User: The target is a Ktedonobacteria protein containing an IS204/IS1001/IS1096/IS1165 transposase DDE domain, with this sequence: MADLASVPDFEMVATCIAERFEGMRPLMSQWADLARLAVQGLPHDRARLAELERRLNQLRAELRTFVLVASEHFSDGQLAALRKRARMSKSAWRSLKKVRPITTRSGFTLISF

The starting design is an 80-residue minibinder: SIAKHLLMYALWFPKEFIDFAKQLLEFVKNKFSGLSKENKKFLISIIEELLKGVKEHVEDSDDKKEIYEILEEIYEVQQS

Predicted structure:
């Protein structure tokens, strides 16, 4: 069982990256609505703003983990395909690779035992 | 923090960020906004800094044109 750990499936990784990147879009929009009020000094739901920032940080960390795992297993051509499938700009893709990985148990267990 | 997430928004979802920047600029220009002069200046400087940064990384020519137009409007506001 442990020796049957496989290289990540390309289609599965592509889906995981795309889902998380696109999942951040509506959260960023909801965050932006509250951030606009906050920077204007207007009343706003501070607890909701903090929760959205926590969720965005978590999704970014998960996305980073998948991108780093992909970089360890796939060719440069395959990595470009993953980025393009997610409709992620080159700048966004590079920004995920510049910071040291945040160790999460889910991120490391995605490689399997 | 708001600044970290604004940068992420600008880099990752530039079209949405450009719309956000337009809305915020319209609010700052509104005489009924209730913002102090110091807060208006601060908000405009943040928007300007982020738009200049985004301009260097945006690939879409229509988005670049829109950024230039907003920056031009910001410059005019700053001169008045």
């Amino acid at each position: 069982m442990a020796d049957l750990a496989s290289v990540p499936d390309f289609e599965m990784v592509a889906t995981c990256i795309a889902e998380r990147f696109e999942g951040m879009r509506p959260l960023m929009s909801q965050w932006a609505d509250l951030a606009r009020l906050a920077v204007q000094g207007l009343p706003h739901d501070r607890a909701r703003l903090a929760e959205l920032e926590r969720r965005l940080n978590q999704l970014r960390a998960e996305l980073r983990t998948f991108v780093l795992v992909a970089s360890e297993h796939f060719s440069d051509g395959q990595l470009a395909a993953l980025r393009k499938r997610a409709r992620m700009s080159k700048s966004a893709w590079r920004s995920l690779k510049k910071v040291r990985p945040i160790t999460t148990r889910s991120g490391f267990t995605l490689i399997s035992f | 923090s708001i600044a970290k997430h604004l940068l992420m928004y600008a880099l990752w979802f530039p079209k949405e960020f450009i719309d956000f920047a337009k809305q915020l600029l319209e609010f700052v220009k509104n005489k009924f906004s209730g913002l102090s002069k110091e807060n208006k200046k601060f908000l405009i400087s943040i928007i300007e800094e982020l738009l200049k940064g985004v301009k260097e990384h945006v690939e879409d020519s229509d988005d670049k044109k829109e950024i230039y137009e907003i920056l031009e409007e910001i410059y005019e506001v700053q001169q008045s």

Where do the two meet?

Expert: The site is mostly helical. From the binder's first helix, Trp12 reaches among target Phe21, Met24, Arg60, Leu63, Ala92 and Leu96, while Ile2, His5 and Leu6 gather around target Trp31. Binder Phe13 sits in the following loop, and the second helix runs past target Arg25, Ala32, Arg36 and Gln40. All structures and effects described here come from computation, not experiment. Each design is made from and compared with the baseline, the best design so far.

User: What do Ser1Glu, Leu6Ile and Leu35Val do to the binder?

Expert: Together they are predicted to be severely damaging. In the baseline, binder Ser1 grazes target Glu53, Leu6 rests on target Trp31 and Leu35 on target Gln40. The variant cannot be placed reliably. Repulsion between glutamates or poorer packing by the beta-branched side chains could be responsible.

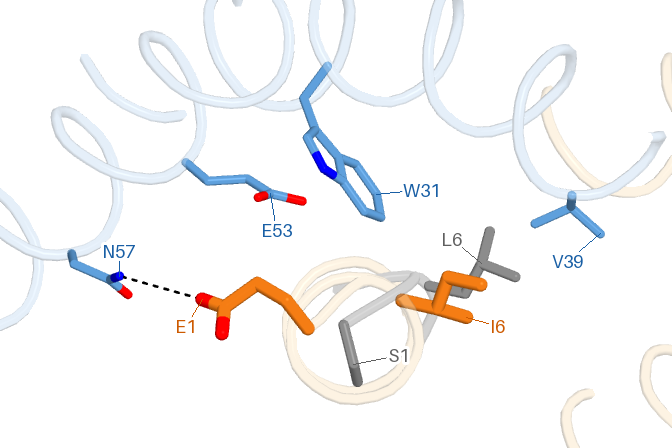
Ser1Glu and Leu6Ile, with old side chains in gray and new ones in orange, near target Trp31, Val39, Glu53 and Asn57 in blue. Each close-up shows one of several predicted models, with close polar atoms joined by dashes; the discussion ignores those that don't recur across predictions.

User: What about Tyr9Val?

Expert: It is expected to reduce affinity. The first-helix tyrosine lies against target Met28 and Ala32, whereas valine touches Met28 and Trp31. New contacts appear elsewhere, but the short, branched side chain seems a poor replacement.

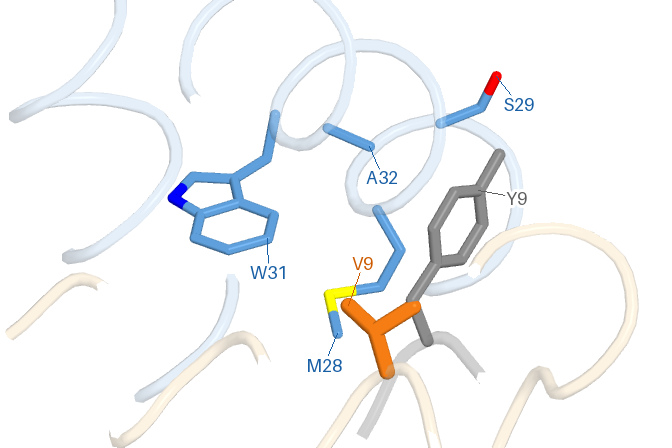
Tyr9Val beside target Met28, Ser29, Trp31 and Ala32.

User: And Leu6Phe, Phe13Leu and Phe20Ile?

Expert: A large reduction in affinity is expected. Baseline Phe13 nestles among target Phe21, Met24, Arg25 and Met28, and binder Phe20 covers target Ala32 and Arg36. This design removes both rings and adds one beside target Trp31. No dependable binding arrangement emerges, and the three effects cannot be separated.

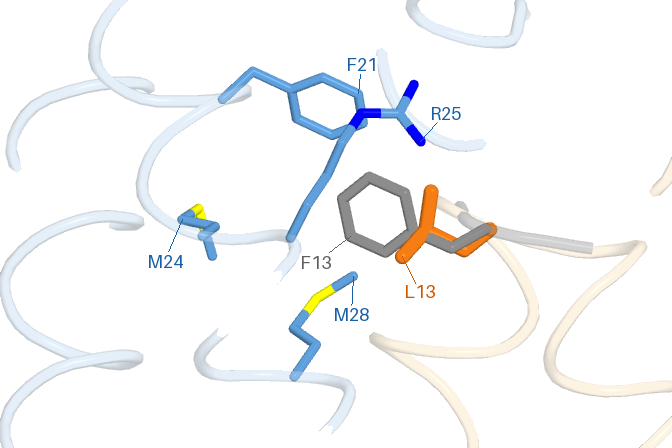
Phe13Leu with target Phe21, Met24, Arg25 and Met28.

User: What does Phe13Lys do alone?

Expert: It is predicted to be highly damaging. There is no trustworthy model of its contacts, but lysine would bring a positive charge into a largely nonpolar patch next to target Arg25. That suggests the phenylalanine is an anchor.

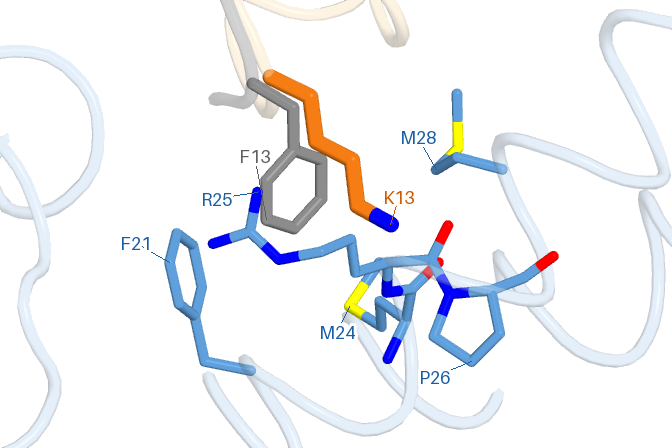
Phe13Lys overlaid on the baseline pose, near target Phe21, Met24, Arg25 and Met28.

User: How about Met8Phe, Trp12Val and Glu16Thr?

Expert: These are expected to reduce affinity sharply. In the baseline, binder Met8 only brushes target Met24 and Arg60, Trp12 occupies its pocket and hydrogen-bonds to target Ser95, and Glu16 forms a salt bridge with target Arg25. The variant's placement is uncertain, though valine would presumably underfill the pocket, and threonine cannot make a salt bridge.

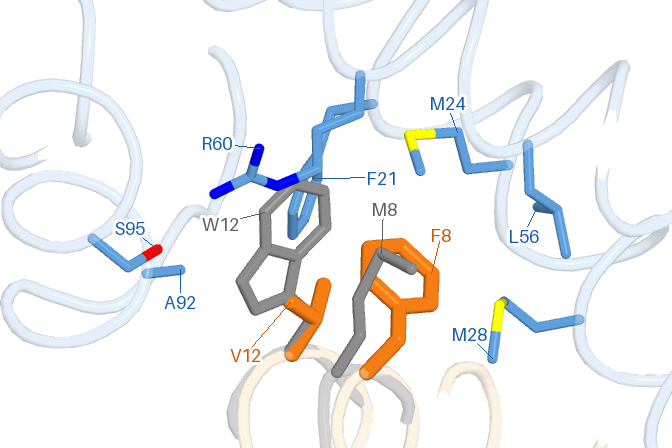
Trp12Val and Met8Phe overlaid on the baseline pose, among target Phe21, Met24, Arg60, Ala92 and Ser95.

User: What happens with His5Lys, Phe27Tyr and Asn39Arg?

Expert: The combination is predicted to be advantageous and becomes the baseline. Binder Lys5 stays against target Trp31, trading histidine's hydrogen bond to target Asn57 for a salt bridge with Glu53. Binder Tyr27 rests on target Gln40 as phenylalanine does. In the third helix, where asparagine has no steady contact, Arg39 hydrogen-bonds to the backbone of target Val39. Either new polar link may contribute.

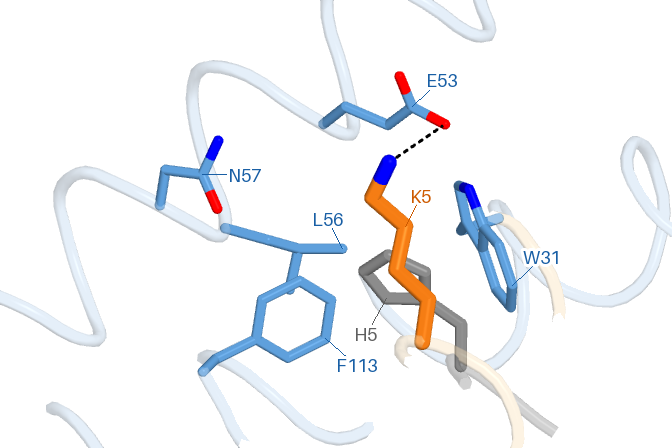
His5Lys with target Trp31, Glu53, Leu56, Asn57 and Phe113.

User: And Phe17Met?

Expert: It is predicted to be tolerated, with no clear gain, so Phe17 stays. This second-helix phenylalanine has no steady target contact, while methionine reaches target Met28. The binder shifts, and its Tyr9 moves from target Ser29 and Ala32 to Trp31 and Leu56. Gains and losses appear to cancel.

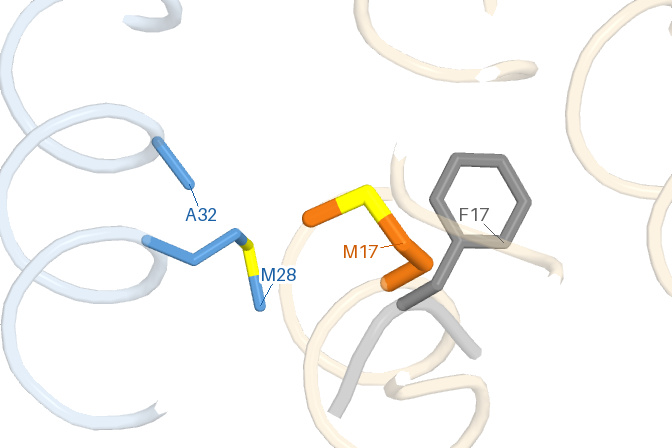
Phe17Met near target Met28 and Ala32.

User: What is the effect of Glu49Ala?

Expert: It is expected to enhance affinity and is carried forward. The third-helix glutamate skims target Ser106 and Phe108, and alanine skims only Phe108. Binder Trp12 also gains contact with target Met28. The local contacts explain little, although alanine's preference for helices might help.

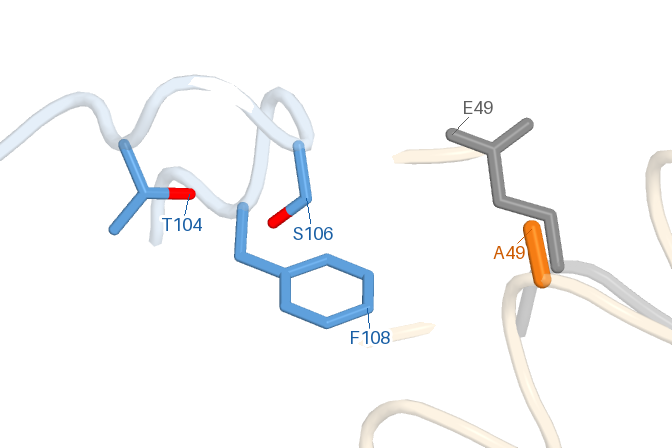
Glu49Ala near target Thr104, Ser106 and Phe108.

User: How do Leu6Lys, Phe13Gln and Arg39Pro fare?

Expert: They are predicted to be very damaging, and no reliable complex results. Polar side chains replace the binder's nonpolar contacts with target Trp31 and the patch around Phe21, while proline may distort the third helix. Any of these could matter.

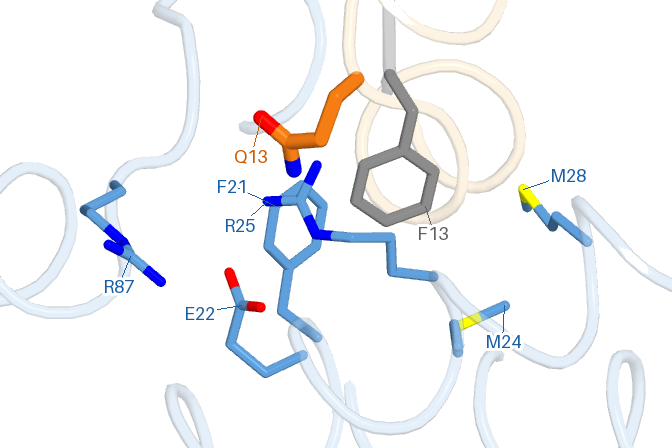
Phe13Gln overlaid on the baseline pose, beside target Phe21, Met24, Arg25 and Met28.

User: What about Lys5Arg, Leu6Phe and Glu16Ser?

Expert: This design is expected to reduce affinity. Binder Arg5 hydrogen-bonds to target Asn57, but loses the salt bridge to Glu53 and approaches the like charge of Arg60. Binder Ser16 holds target Arg25 by a hydrogen bond in place of a salt bridge. Binder Phe6 extends from target Trp31 to Ala32 and Ala35, yet the poorer electrostatics may outweigh that added packing.

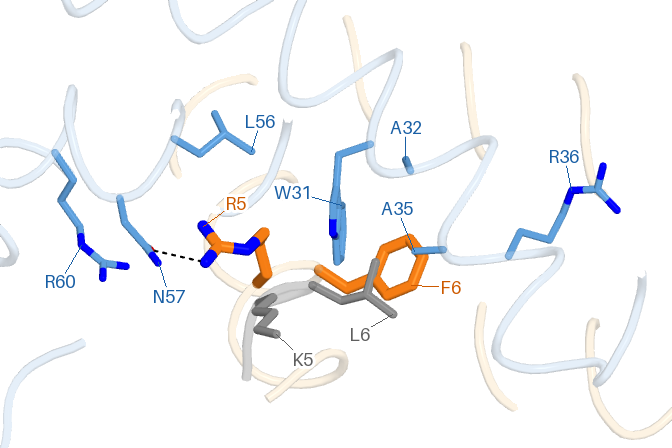
Lys5Arg and Leu6Phe with target Trp31, Ala32, Ala35, Asn57 and Arg60.

User: And Leu6Val, Trp12Leu and Gln23Tyr?

Expert: The set is predicted to be strongly damaging. Binder Leu12 remains in the pocket but lacks tryptophan's contacts with target Met28 and Leu63 and its hydrogen bond to Ser95. Binder Val6 still touches target Trp31. Binder Tyr23 lies against target Arg36, glutamine's hydrogen-bond partner, and bonds to Gln40 instead. An underfilled pocket is a plausible cause, though the whole binder also shifts.

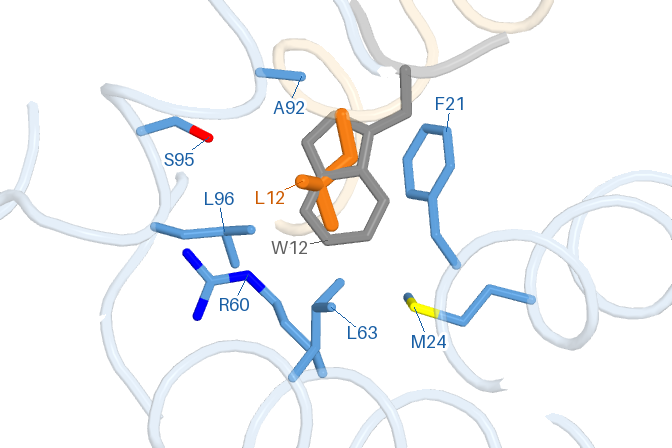
Trp12Leu among target Phe21, Met24, Arg60, Leu63, Ala92, Ser95 and Leu96.

User: What comes of Ala3Val, Leu11Lys and Gln23Lys?

Expert: They are expected to enhance affinity, and all three join the baseline. Binder position 3 has no steady contact either way. At position 11, leucine's glancing contacts give way to a hydrogen bond from the binder backbone to target Ser89. Binder Lys23 forms a salt bridge with target Asp33, despite lying against positively charged Arg36. The binder repositions, bringing its Phe17 onto target Met28 and Trp31, so the benefit may come from the overall fit.

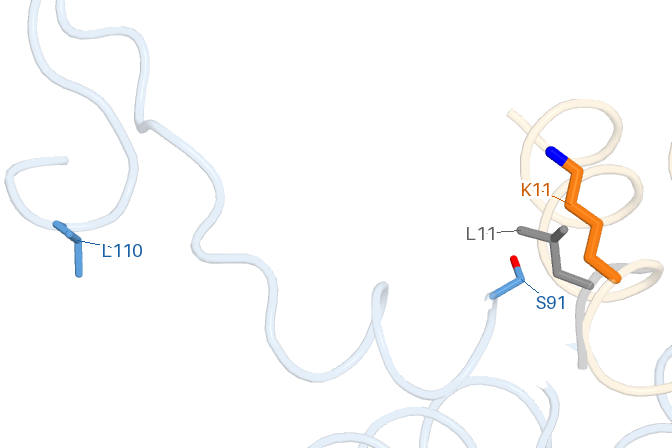
Leu11Lys near target Ser91 and Leu110.

User: How about Lys11Gln, Glu16Leu and Phe17His?

Expert: That combination is predicted to be damaging. Binder position 11 now hydrogen-bonds to target Ser91 in place of Ser89. Binder Leu16 gives up the salt bridge with target Arg25 and lies on Met28 and Ser29. Where binder Phe17 spans target Met28, Trp31 and Ala32, the more polar histidine touches only Met28, which may be part of the cost.

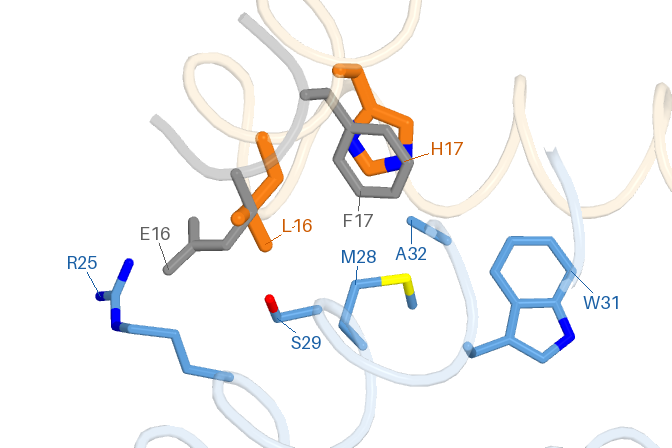
Glu16Leu and Phe17His with target Arg25, Met28, Ser29, Trp31 and Ala32.

User: What do Tyr9Leu, Phe13Asp and Arg39Glu do?

Expert: They are expected to reduce affinity greatly, leaving the binder without a dependable placement. Leucine cannot reproduce the hydrogen bond that binder Tyr9 now makes to target Arg60, and aspartate puts a charge at the nonpolar anchor. Glutamate cannot donate arginine's hydrogen bonds to the backbone of target Val39 and Gln40.

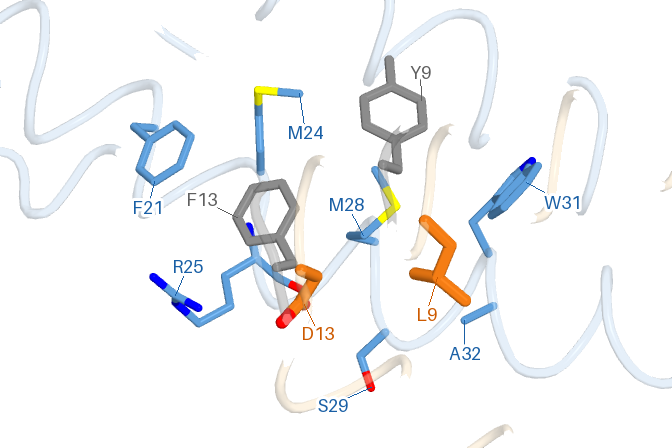
Phe13Asp and Tyr9Leu overlaid on the baseline pose, near target Phe21, Met24, Arg25, Met28 and Trp31.

User: And Tyr9Gln?

Expert: It is predicted to be tolerated, with little change, and the baseline keeps tyrosine. Glutamine preserves the contact with target Met28 and the hydrogen bond to Arg60, and also touches Trp31. Given the valine result on an earlier baseline, reach and a polar tip may matter more here than a ring.

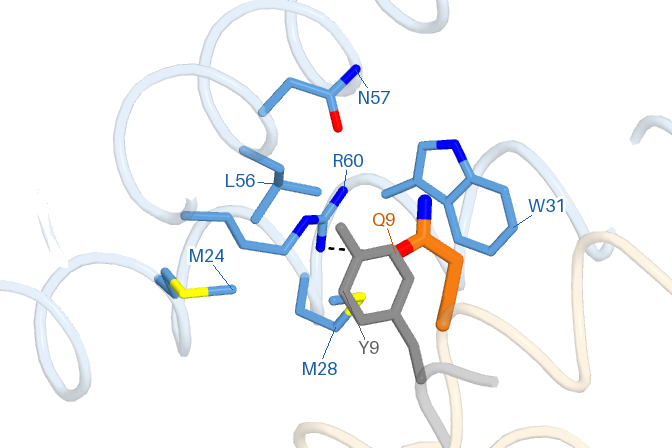
Tyr9Gln with target Met28, Trp31, Leu56 and Arg60.

User: What happens with Lys11Gly and Glu16Met?

Expert: The pair is predicted to be advantageous and is carried forward. Binder Gly11 keeps the backbone hydrogen bond to target Ser89, which needs no side chain. Binder Met16 lies along target Met28 and Ser29, giving up the salt bridge to Arg25, and the salt bridges of binder Lys5 and Lys23 disappear too. Nonpolar packing may compensate, but leucine makes similar contacts in a design that fares poorly, so methionine alone cannot be credited.

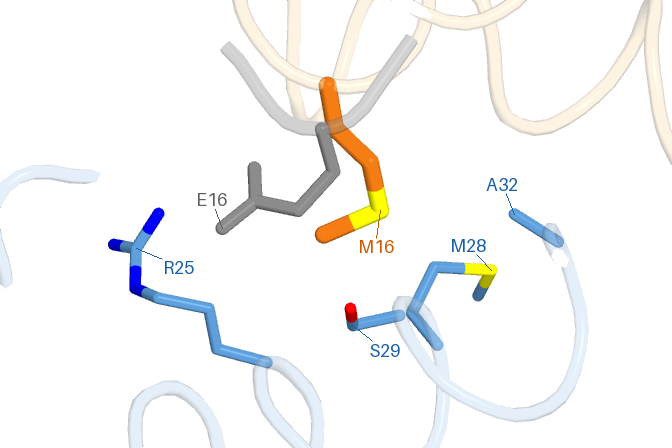
Glu16Met beside target Arg25, Met28, Ser29 and Ala32.

User: What about Met16Ala and Lys64Val?

Expert: They are expected to reduce affinity. Binder Ala16 falls short of target Met28 and Ser29, and binder Phe17 loses contact with target Ala32. Position 64, in the fourth helix, has no steady target contact in either form. Lost packing is the likelier cause, though valine could also weaken its helix.

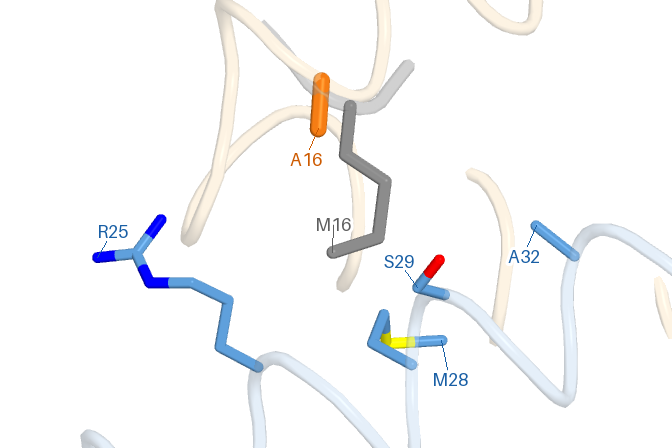
Met16Ala beside target Arg25, Met28, Ser29 and Ala32.

User: Which design is best overall?

Expert: It carries Ala3Val, His5Lys, Leu11Gly, Glu16Met, Gln23Lys, Phe27Tyr, Asn39Arg and Glu49Ala. Its interface is confidently modelled, and it is predicted to be far better than the start. Its sequence is: SIVKKLLMYAGWFPKMFIDFAKKLLEYVKNKFSGLSKERKKFLISIIEALLKGVKEHVEDSDDKKEIYEILEEIYEVQQS

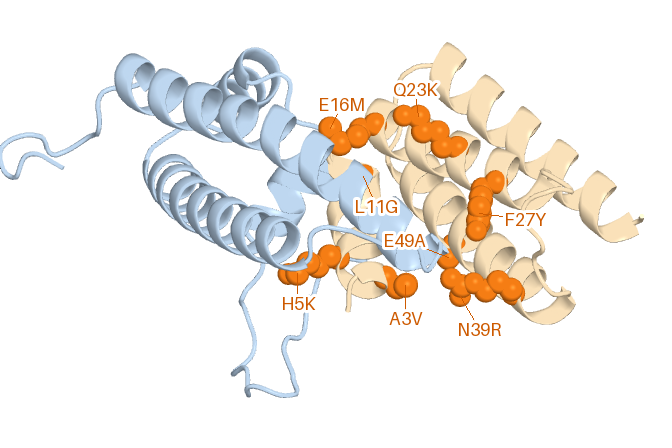
The whole final complex, with the target in pale blue, the binder in pale orange and side chains that differ from the start as orange spheres.

User: What does this target want from a binder?

Expert: The predictions favor two aromatic anchors: binder Trp12 in the pocket lined by target Met24, Arg60, Ala92 and Leu96, and binder Phe13 against target Phe21, Met24, Arg25 and Met28. Around them, they favor nonpolar coverage of target Met28, Trp31 and Ala32 by binder Leu6, Met16, Phe17 and Phe20.

Among polar positions, the preferred binder has Lys5 near target Glu53, tyrosine or glutamine at position 9 reaching target Arg60, and Arg39 bonding to the target backbone at Val39 and Gln40. Small residues suffice at binder positions 11 and 49, and a salt bridge to target Arg25 appears dispensable.

The predictions argue against polar or charged residues at binder position 13, smaller ones at 12, valine at 9 and alanine at 16. Most of these preferences are inferred from combined substitutions, so the clearest warnings are Phe13Lys and Tyr9Val.